Q: What is the target, and where does the binder sit?

A: It is a bacterial HigA-family antidote protein, from an addiction module. A nanobody covers its N-terminal tail, two helical stretches and nearby loops.

Q: The target sequence is: MAPVSHPGRLLKRELAARKLSANRLALDIGVPSGRITDILNGRRSITADTAVRLGRYFGNAPQFWLDLQSQYDIAVIERDKGAEIDRQVRPADAA

The starting nanobody, numbered sequentially rather than by an antibody scheme, is: EVQLVESGGGLVQAGGSLRLSCVASGIIVSKNILAWYRQPPGNERDWVATILPKGKHAADSVKGRFTVSRDNAKNTLYLQMNSLEPEDTATYYCWDVDNDIWGQGTLVTVSS

How should I read the trials?

A: Every structure and binding outcome here is a model prediction, not an experimental finding. Each trial swaps binder residues in the baseline, the best design so far.

Q: Say we engineer L52Q, V97I, D98T and D100E into the binder. Leu52 rests against target Asp67, Leu68 and Gln71, Val97 against Arg9 and Leu10, and Asp98 against Pro3 and Ser5, while Asp100 grazes Arg9. Gain, loss or no real change?

A: A large predicted loss, with no reliable placement on the target. Making Leu52 polar may spoil its fit against target Leu68, though the swaps cannot be separated.

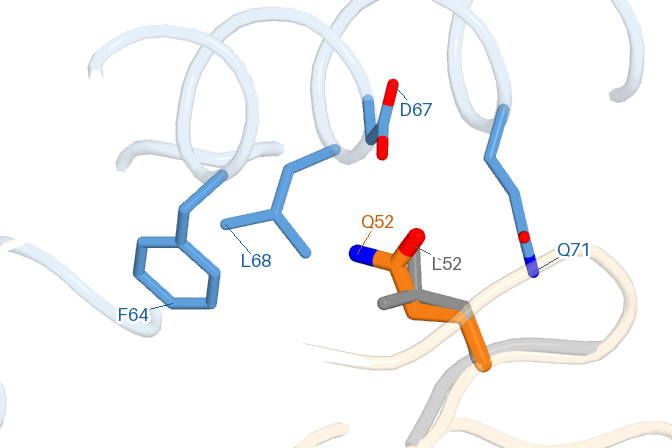
L52Q overlaid on the earlier pose near target Phe64, Asp67, Leu68 and Gln71, with the old side chain gray, the new orange and the target blue. The close-ups each come from a single predicted structure, whose polar contacts are dashed; the text counts only contacts that most of the models share.

Q: Are I33H, H57Q and V97G gain-of-affinity swaps? Ile33 touches target Leu68, His57 meets Gln63, Phe64 and Asp67, and Val97 covers Arg9 and Leu10.

A: No, predicted affinity falls sharply, and the binding arrangement is uncertain. Each swap removes a ring or greasy side chain, plausibly weakening the hydrophobic fit.

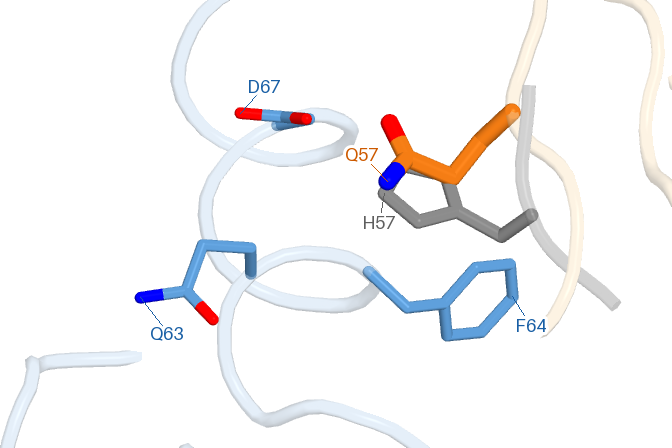
H57Q beside target Gln63, Phe64 and Asp67.

Q: What happens with T50F and W95Y? Thr50 touches target Phe64, and Trp95 lies against Arg13.

A: Predicted binding is roughly unchanged, so the baseline stays. Phe50 also reaches target Leu10, and Tyr95 hydrogen-bonds to Arg13. A salt bridge from binder Asp46 to target Arg18 appears as one from binder Glu44 to target Lys19 disappears, so gains and losses may cancel.

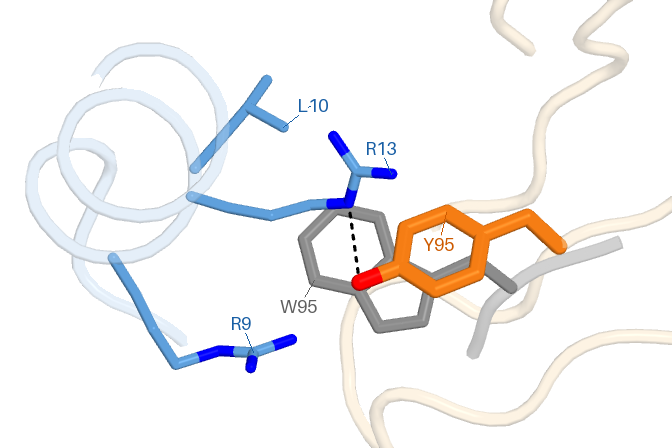
W95Y beside target Arg9, Leu10 and Arg13.

Q: Would I28T and K54I hurt binding? Neither Ile28 nor Lys54 has a lasting target contact.

A: No, likely no real effect in the model, and neither is kept. Thr28 stays unengaged. Ile54 settles against target Asp67, Ser70 and Gln71, but such polar neighbors probably offer a hydrocarbon little reward.

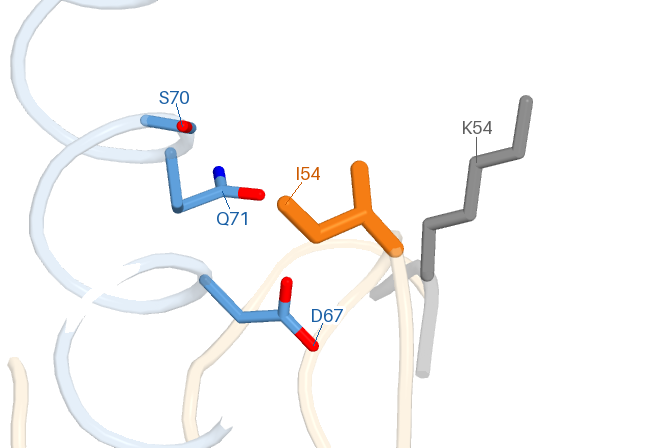
K54I beside target Asp67, Ser70 and Gln71.

Q: How does V29F, K31S, D98N and N99R fare against the baseline? Of the old residues, only Asp98 engages the target, at Pro3 and Ser5.

A: It is predicted to fare better and becomes the baseline. Phe29 reaches target Met1 and Ala2, Asn98 hydrogen-bonds to the Pro3 backbone and, through its own backbone, to Arg9, and Ser31 and Arg99 brush Ala2 and Arg9 respectively. A firmer hold on the target's tail may explain the gain, despite binder Ile33 leaving target Leu68.

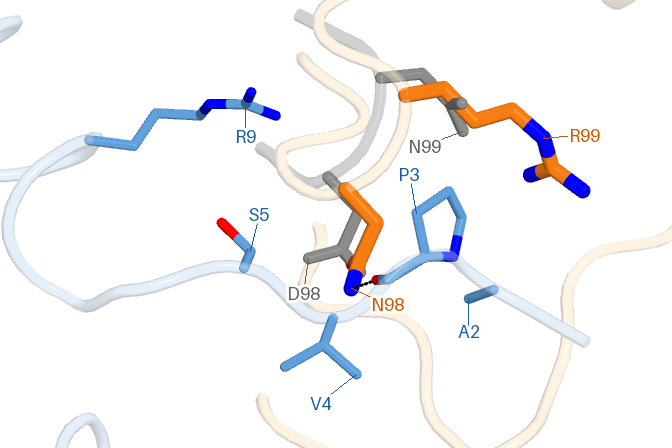
D98N and N99R beside target Ala2, Pro3, Val4, Ser5 and Arg9.

Q: Say we introduce F29W, L52N, P53Q and W95E. Phe29 covers target Met1 and Ala2, Leu52 meets Asp67, Leu68 and Gln71, Pro53 grazes Gln71, and Trp95 spans Arg9, Leu10 and Arg13. Gain, loss or neither?

A: A large predicted loss, without a dependable pose. Glutamate might seem suited to the target's arginines, but their flat guanidinium groups and hydrocarbon stems also suit an aromatic ring. Losing that ring, or Leu52, could be responsible.

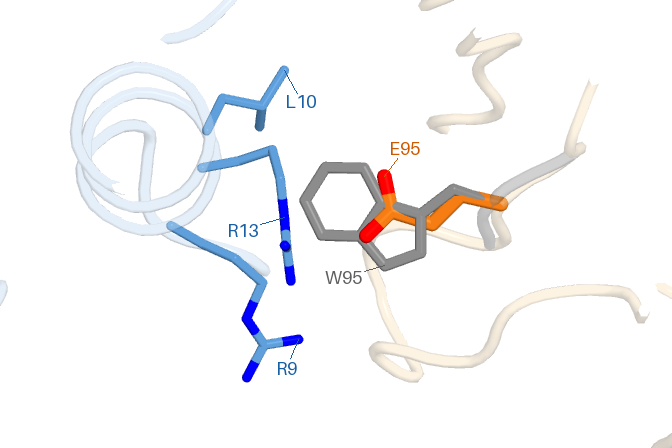
W95E overlaid on the earlier pose near target Arg9, Leu10 and Arg13.

Q: Do F29V, K54I, N98D and R99N raise affinity? Phe29 and Asn98 hold the target's tail, Lys54's backbone bonds to Gln71, and Arg99 skims Arg9.

A: No, they reduce predicted affinity. Val29 and Asn99 lose touch, Asp98 returns to target Pro3 and Ser5, and Ile54 again meets Asp67, Ser70 and Gln71. Since K54I seemed harmless earlier, the reversions are the likelier cause.

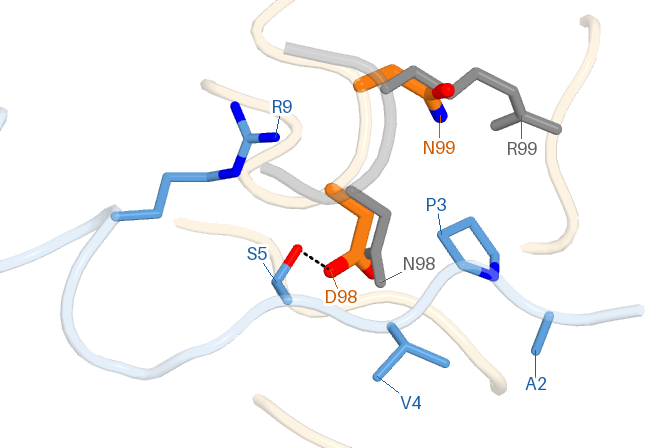
N98D and R99N beside target Ala2, Pro3, Val4, Ser5 and Arg9.

Q: What happens if we go with P53I, K56P and H57Y? Pro53 grazes target Gln71, Lys56 is unengaged, and His57 touches Gln63 and Phe64 while hydrogen-bonding to Asp67.

A: Predicted binding improves, and all three carry forward. Ile53 lies against target Gln71 and bonds to it through the backbone. Tyr57 keeps histidine's contacts and leans on Asp67 too, while Pro56 stays clear. Binder Ser31 also gains a backbone bond to target Gln71, and Ile33 regains Leu68. A snugger fit along this helix probably helps.

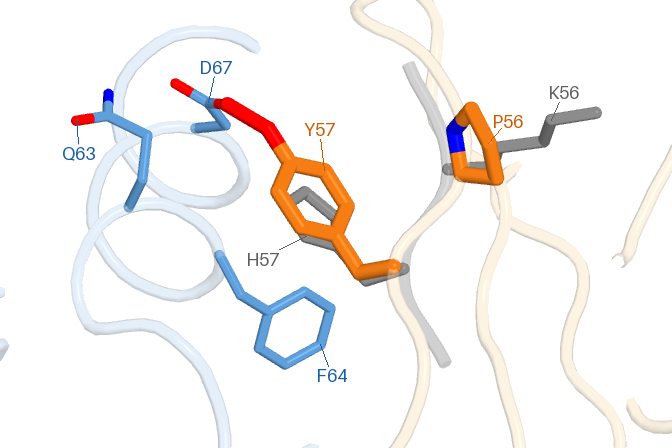
H57Y and K56P beside target Gln63, Phe64 and Asp67.

Q: Would F29I and I33T hurt? Phe29 sits against target Met1 and Ala2, and Ile33 against Leu68.

A: Yes, they are predicted to hurt badly. Ile29 misses the tail, and Thr33 trades target Leu68 for a hydrogen bond to Gln71. That bond and a new salt bridge from binder Asp100 to target Arg13 apparently cannot replace the hydrophobic contacts.

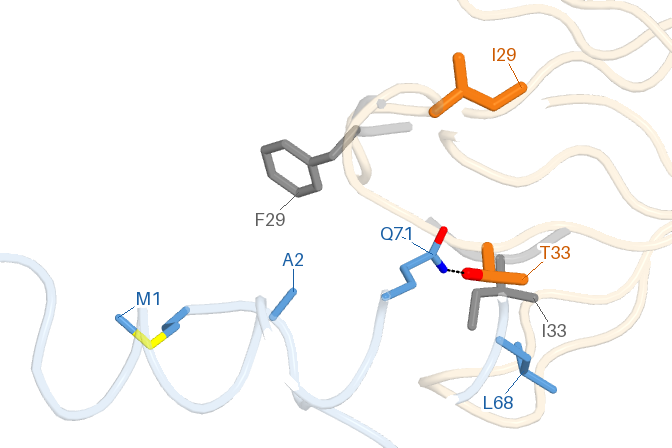
I33T and F29I beside target Met1, Ala2, Leu68 and Gln71.

Q: How does F29V, S31K, Y57H and N98D compare? Phe29, Ser31 and Asn98 engage the target's tail, Ser31 also bonds to Gln71, and Tyr57 meets Gln63, Phe64 and Asp67.

A: It fares far worse in the prediction. His57 retains tyrosine's partners, and Asp98 still reaches target Pro3 and Arg9, adding Ser5. But Val29 disengages and Lys31 merely brushes Ala2, forfeiting serine's hydrogen bonds, which suggests that CDR1's grip matters.

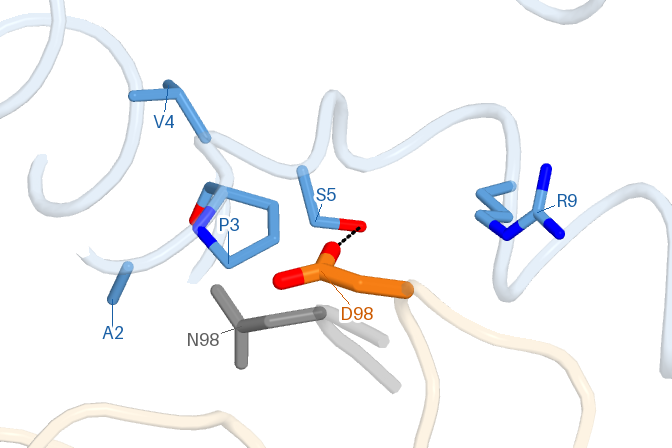
N98D beside target Ala2, Pro3, Val4, Ser5 and Arg9.

Q: Say we make T50I, K54R, Y57R and R99G. Thr50 touches target Phe64, Lys54 touches Asp67, Tyr57 spans Gln63, Phe64 and Asp67, and Arg99 skims Arg9. Gain, loss or neither?

A: A large predicted loss, with no trustworthy complex. Arginine could in principle pair with target Asp67, but Arg57 may replace the ring against Phe64 poorly.

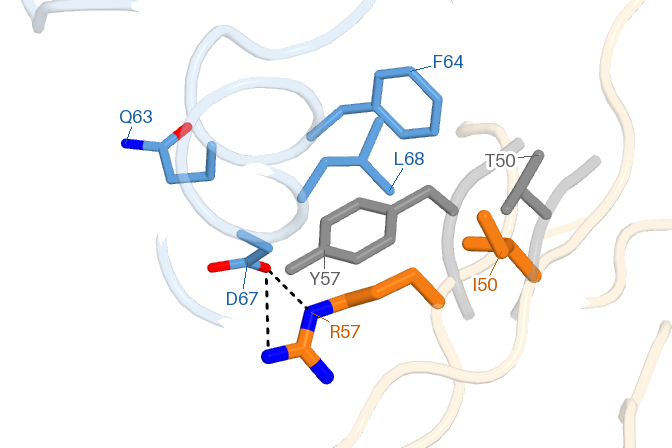
Y57R and T50I beside target Gln63, Phe64, Asp67 and Leu68.

Q: Are S31G, T50S, I53P and Y57I gain-of-affinity swaps? Ser31 bonds to target Ala2 and Gln71, Ile53 also bonds to Gln71, Thr50 touches Phe64, and Tyr57 meets Gln63, Phe64 and Asp67.

A: No, predicted affinity drops steeply, and the model finds no convincing placement. Proline has no backbone NH to donate, and isoleucine lacks tyrosine's ring and hydroxyl; either could contribute.

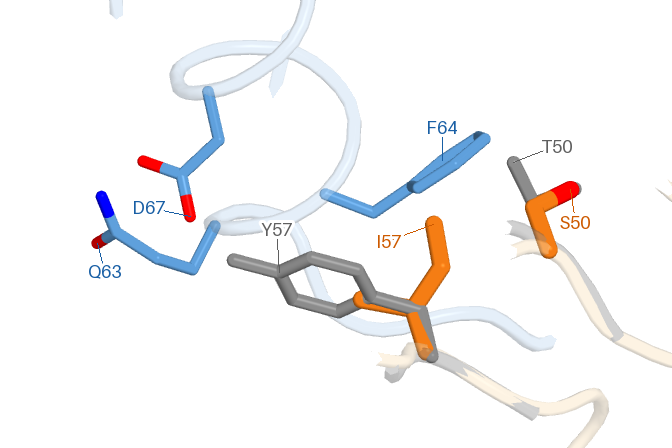
Y57I and T50S overlaid on the earlier pose near target Gln63, Phe64 and Asp67.

Q: What happens with F29R, S31A, I53V and Y57W? Phe29 and Ser31 hold the target's tail, Ser31 and Ile53 bond to Gln71, and Tyr57 meets Gln63, Phe64 and Asp67.

A: Predicted binding gets weaker. Ala31 and Val53 preserve the backbone bonds to target Gln71, and Trp57 keeps its Asp67 bond while reaching Ala61. However, Arg29 and Ala31 both let go of the tail, the likelier explanation.

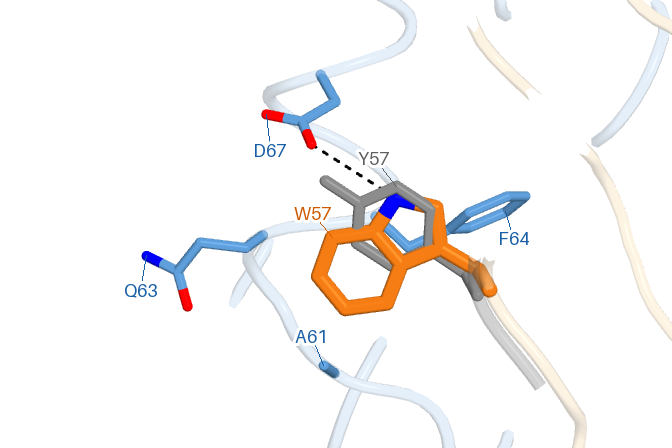
Y57W beside target Ala61, Gln63, Phe64 and Asp67.

Q: Would I33V and T50V hurt? Ile33 contacts target Leu68, and Thr50 contacts Phe64.

A: No, they are predicted to help, and both join the baseline. Val33 keeps target Leu68, while Val50 touches Leu10 as well as Phe64. Exchanging threonine's hydroxyl for a methyl plausibly suits this greasy patch, though neither swap appears alone. The gain comes despite binder Asp46 nearing the like-charged target Glu14.

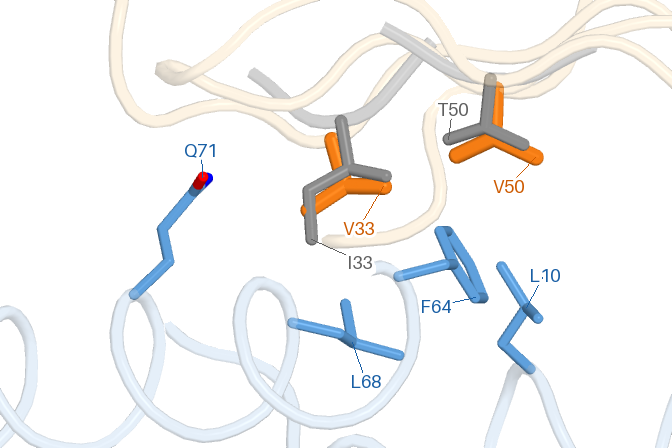
I33V and T50V beside target Leu10, Phe64, Leu68 and Gln71.

Q: How does F29V with Y57H fare? Phe29 covers target Met1 and Ala2, and Tyr57 lies against Phe64 and bonds to Asp67.

A: Far worse, by prediction, with no credible pose. Both residues were in the starting design, so the baseline seems to have come to depend on at least one of the larger aromatics.

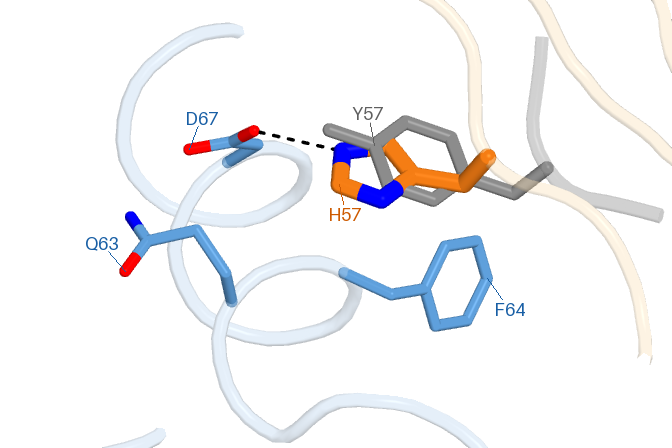
Y57H beside target Gln63, Phe64 and Asp67.

Q: Say we engineer F29G and R99L. Phe29 touches target Met1 and Ala2, and Arg99 now touches Pro3. Gain, loss or neither?

A: A large predicted loss. Leu99 keeps target Pro3, but Gly29 has no side chain to cover the tail, and binder Asn98 stops resting on Pro3. That points toward the missing phenylalanine without isolating it.

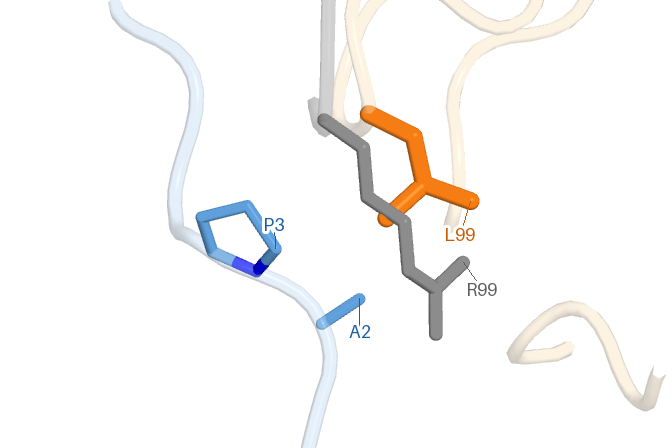
R99L beside target Ala2 and Pro3.

Q: Do V50Y, V97H and D100W raise affinity? Val50 meets target Leu10 and Phe64, while Val97 and Asp100 meet Arg9, Val97 with a backbone bond.

A: No, predicted affinity falls heavily. Tyr50 keeps its partners, His97 shifts to target Ser5 and Leu10, and Trp100 spreads over Ser5, Arg9 and Arg13. Meanwhile binder Phe29 loses the tail, so the added bulk may displace more valuable contacts.

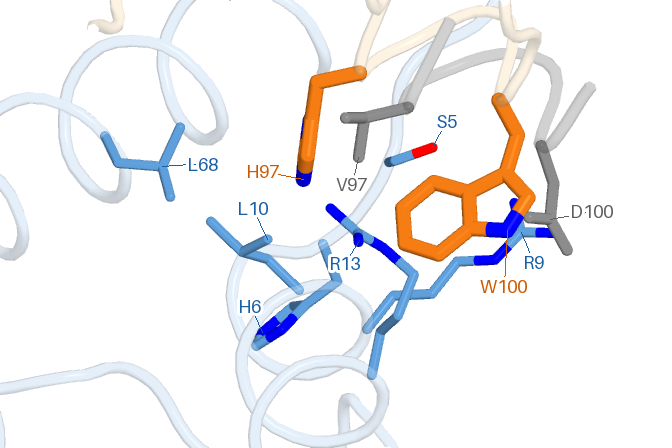
V97H and D100W beside target Ser5, His6, Arg9, Leu10, Arg13 and Leu68.

Q: What happens with F29W, K54V and Y57R? Phe29 touches target Met1 and Ala2, Lys54 touches Asp67, and Tyr57 meets Phe64 and Asp67.

A: Predicted binding gets much weaker, and the pose is unresolved. Tryptophan may fit the tail poorly, or losing Tyr57 may suffice; there are no reliable contacts to decide.

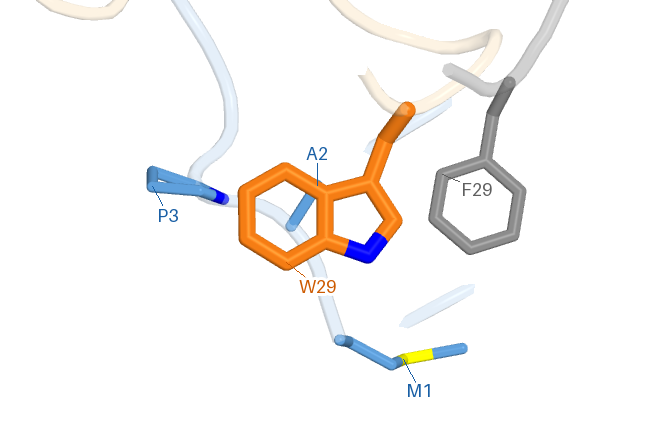
F29W beside target Met1, Ala2 and Pro3.

Q: Which design is best overall?

A: The baseline from trial 14, carrying V29F, K31S, I33V, T50V, P53I, K56P, H57Y, D98N and N99R. It is predicted to bind far better than the start, with moderate confidence in its interface.

Its sequence is: EVQLVESGGGLVQAGGSLRLSCVASGIIFSSNVLAWYRQPPGNERDWVAVILIKGPYAADSVKGRFTVSRDNAKNTLYLQMNSLEPEDTATYYCWDVNRDIWGQGTLVTVSS

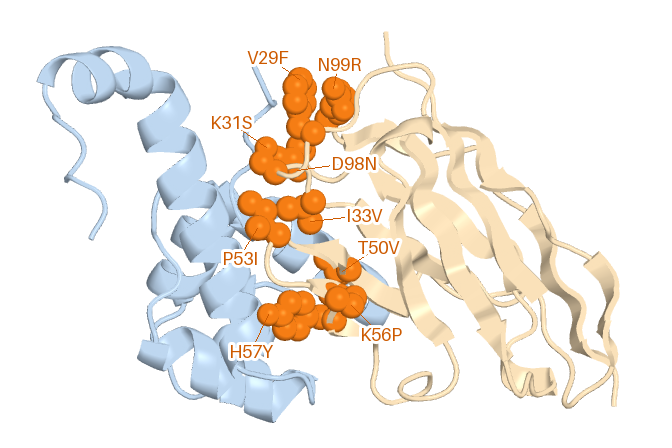
The final complex, with the target pale blue, the binder pale orange and side chains that differ from the start as orange spheres.

Q: What does this target want from a binder?

A: The predictions favor hydrophobic cover for target Leu10, Phe64 and Leu68, supplied by binder Val33, Trp47, Val50 and Leu52. They favor aromatic rings too: binder Phe29 against the target's Met1 and Ala2, Tyr57 against Phe64 with a hydrogen bond to Asp67, and Tyr37, Trp95 and Trp102 around Arg13. Backbone bonds complete the fit, from a small residue at binder position 31 and Ile53 to target Gln71, and from Val97 and Asn98 to target Arg9, with Asn98 also holding the tail.

They disfavor variants that replace binder Phe29 or Tyr57, put polar residues at 33 or 52, or crowd 97 and 100 with rings. Those swaps always come in groups, so individual blame is an inference. Extra contacts or salt bridges appear to be poor compensation for letting go of the target's tail or its hydrophobic patch.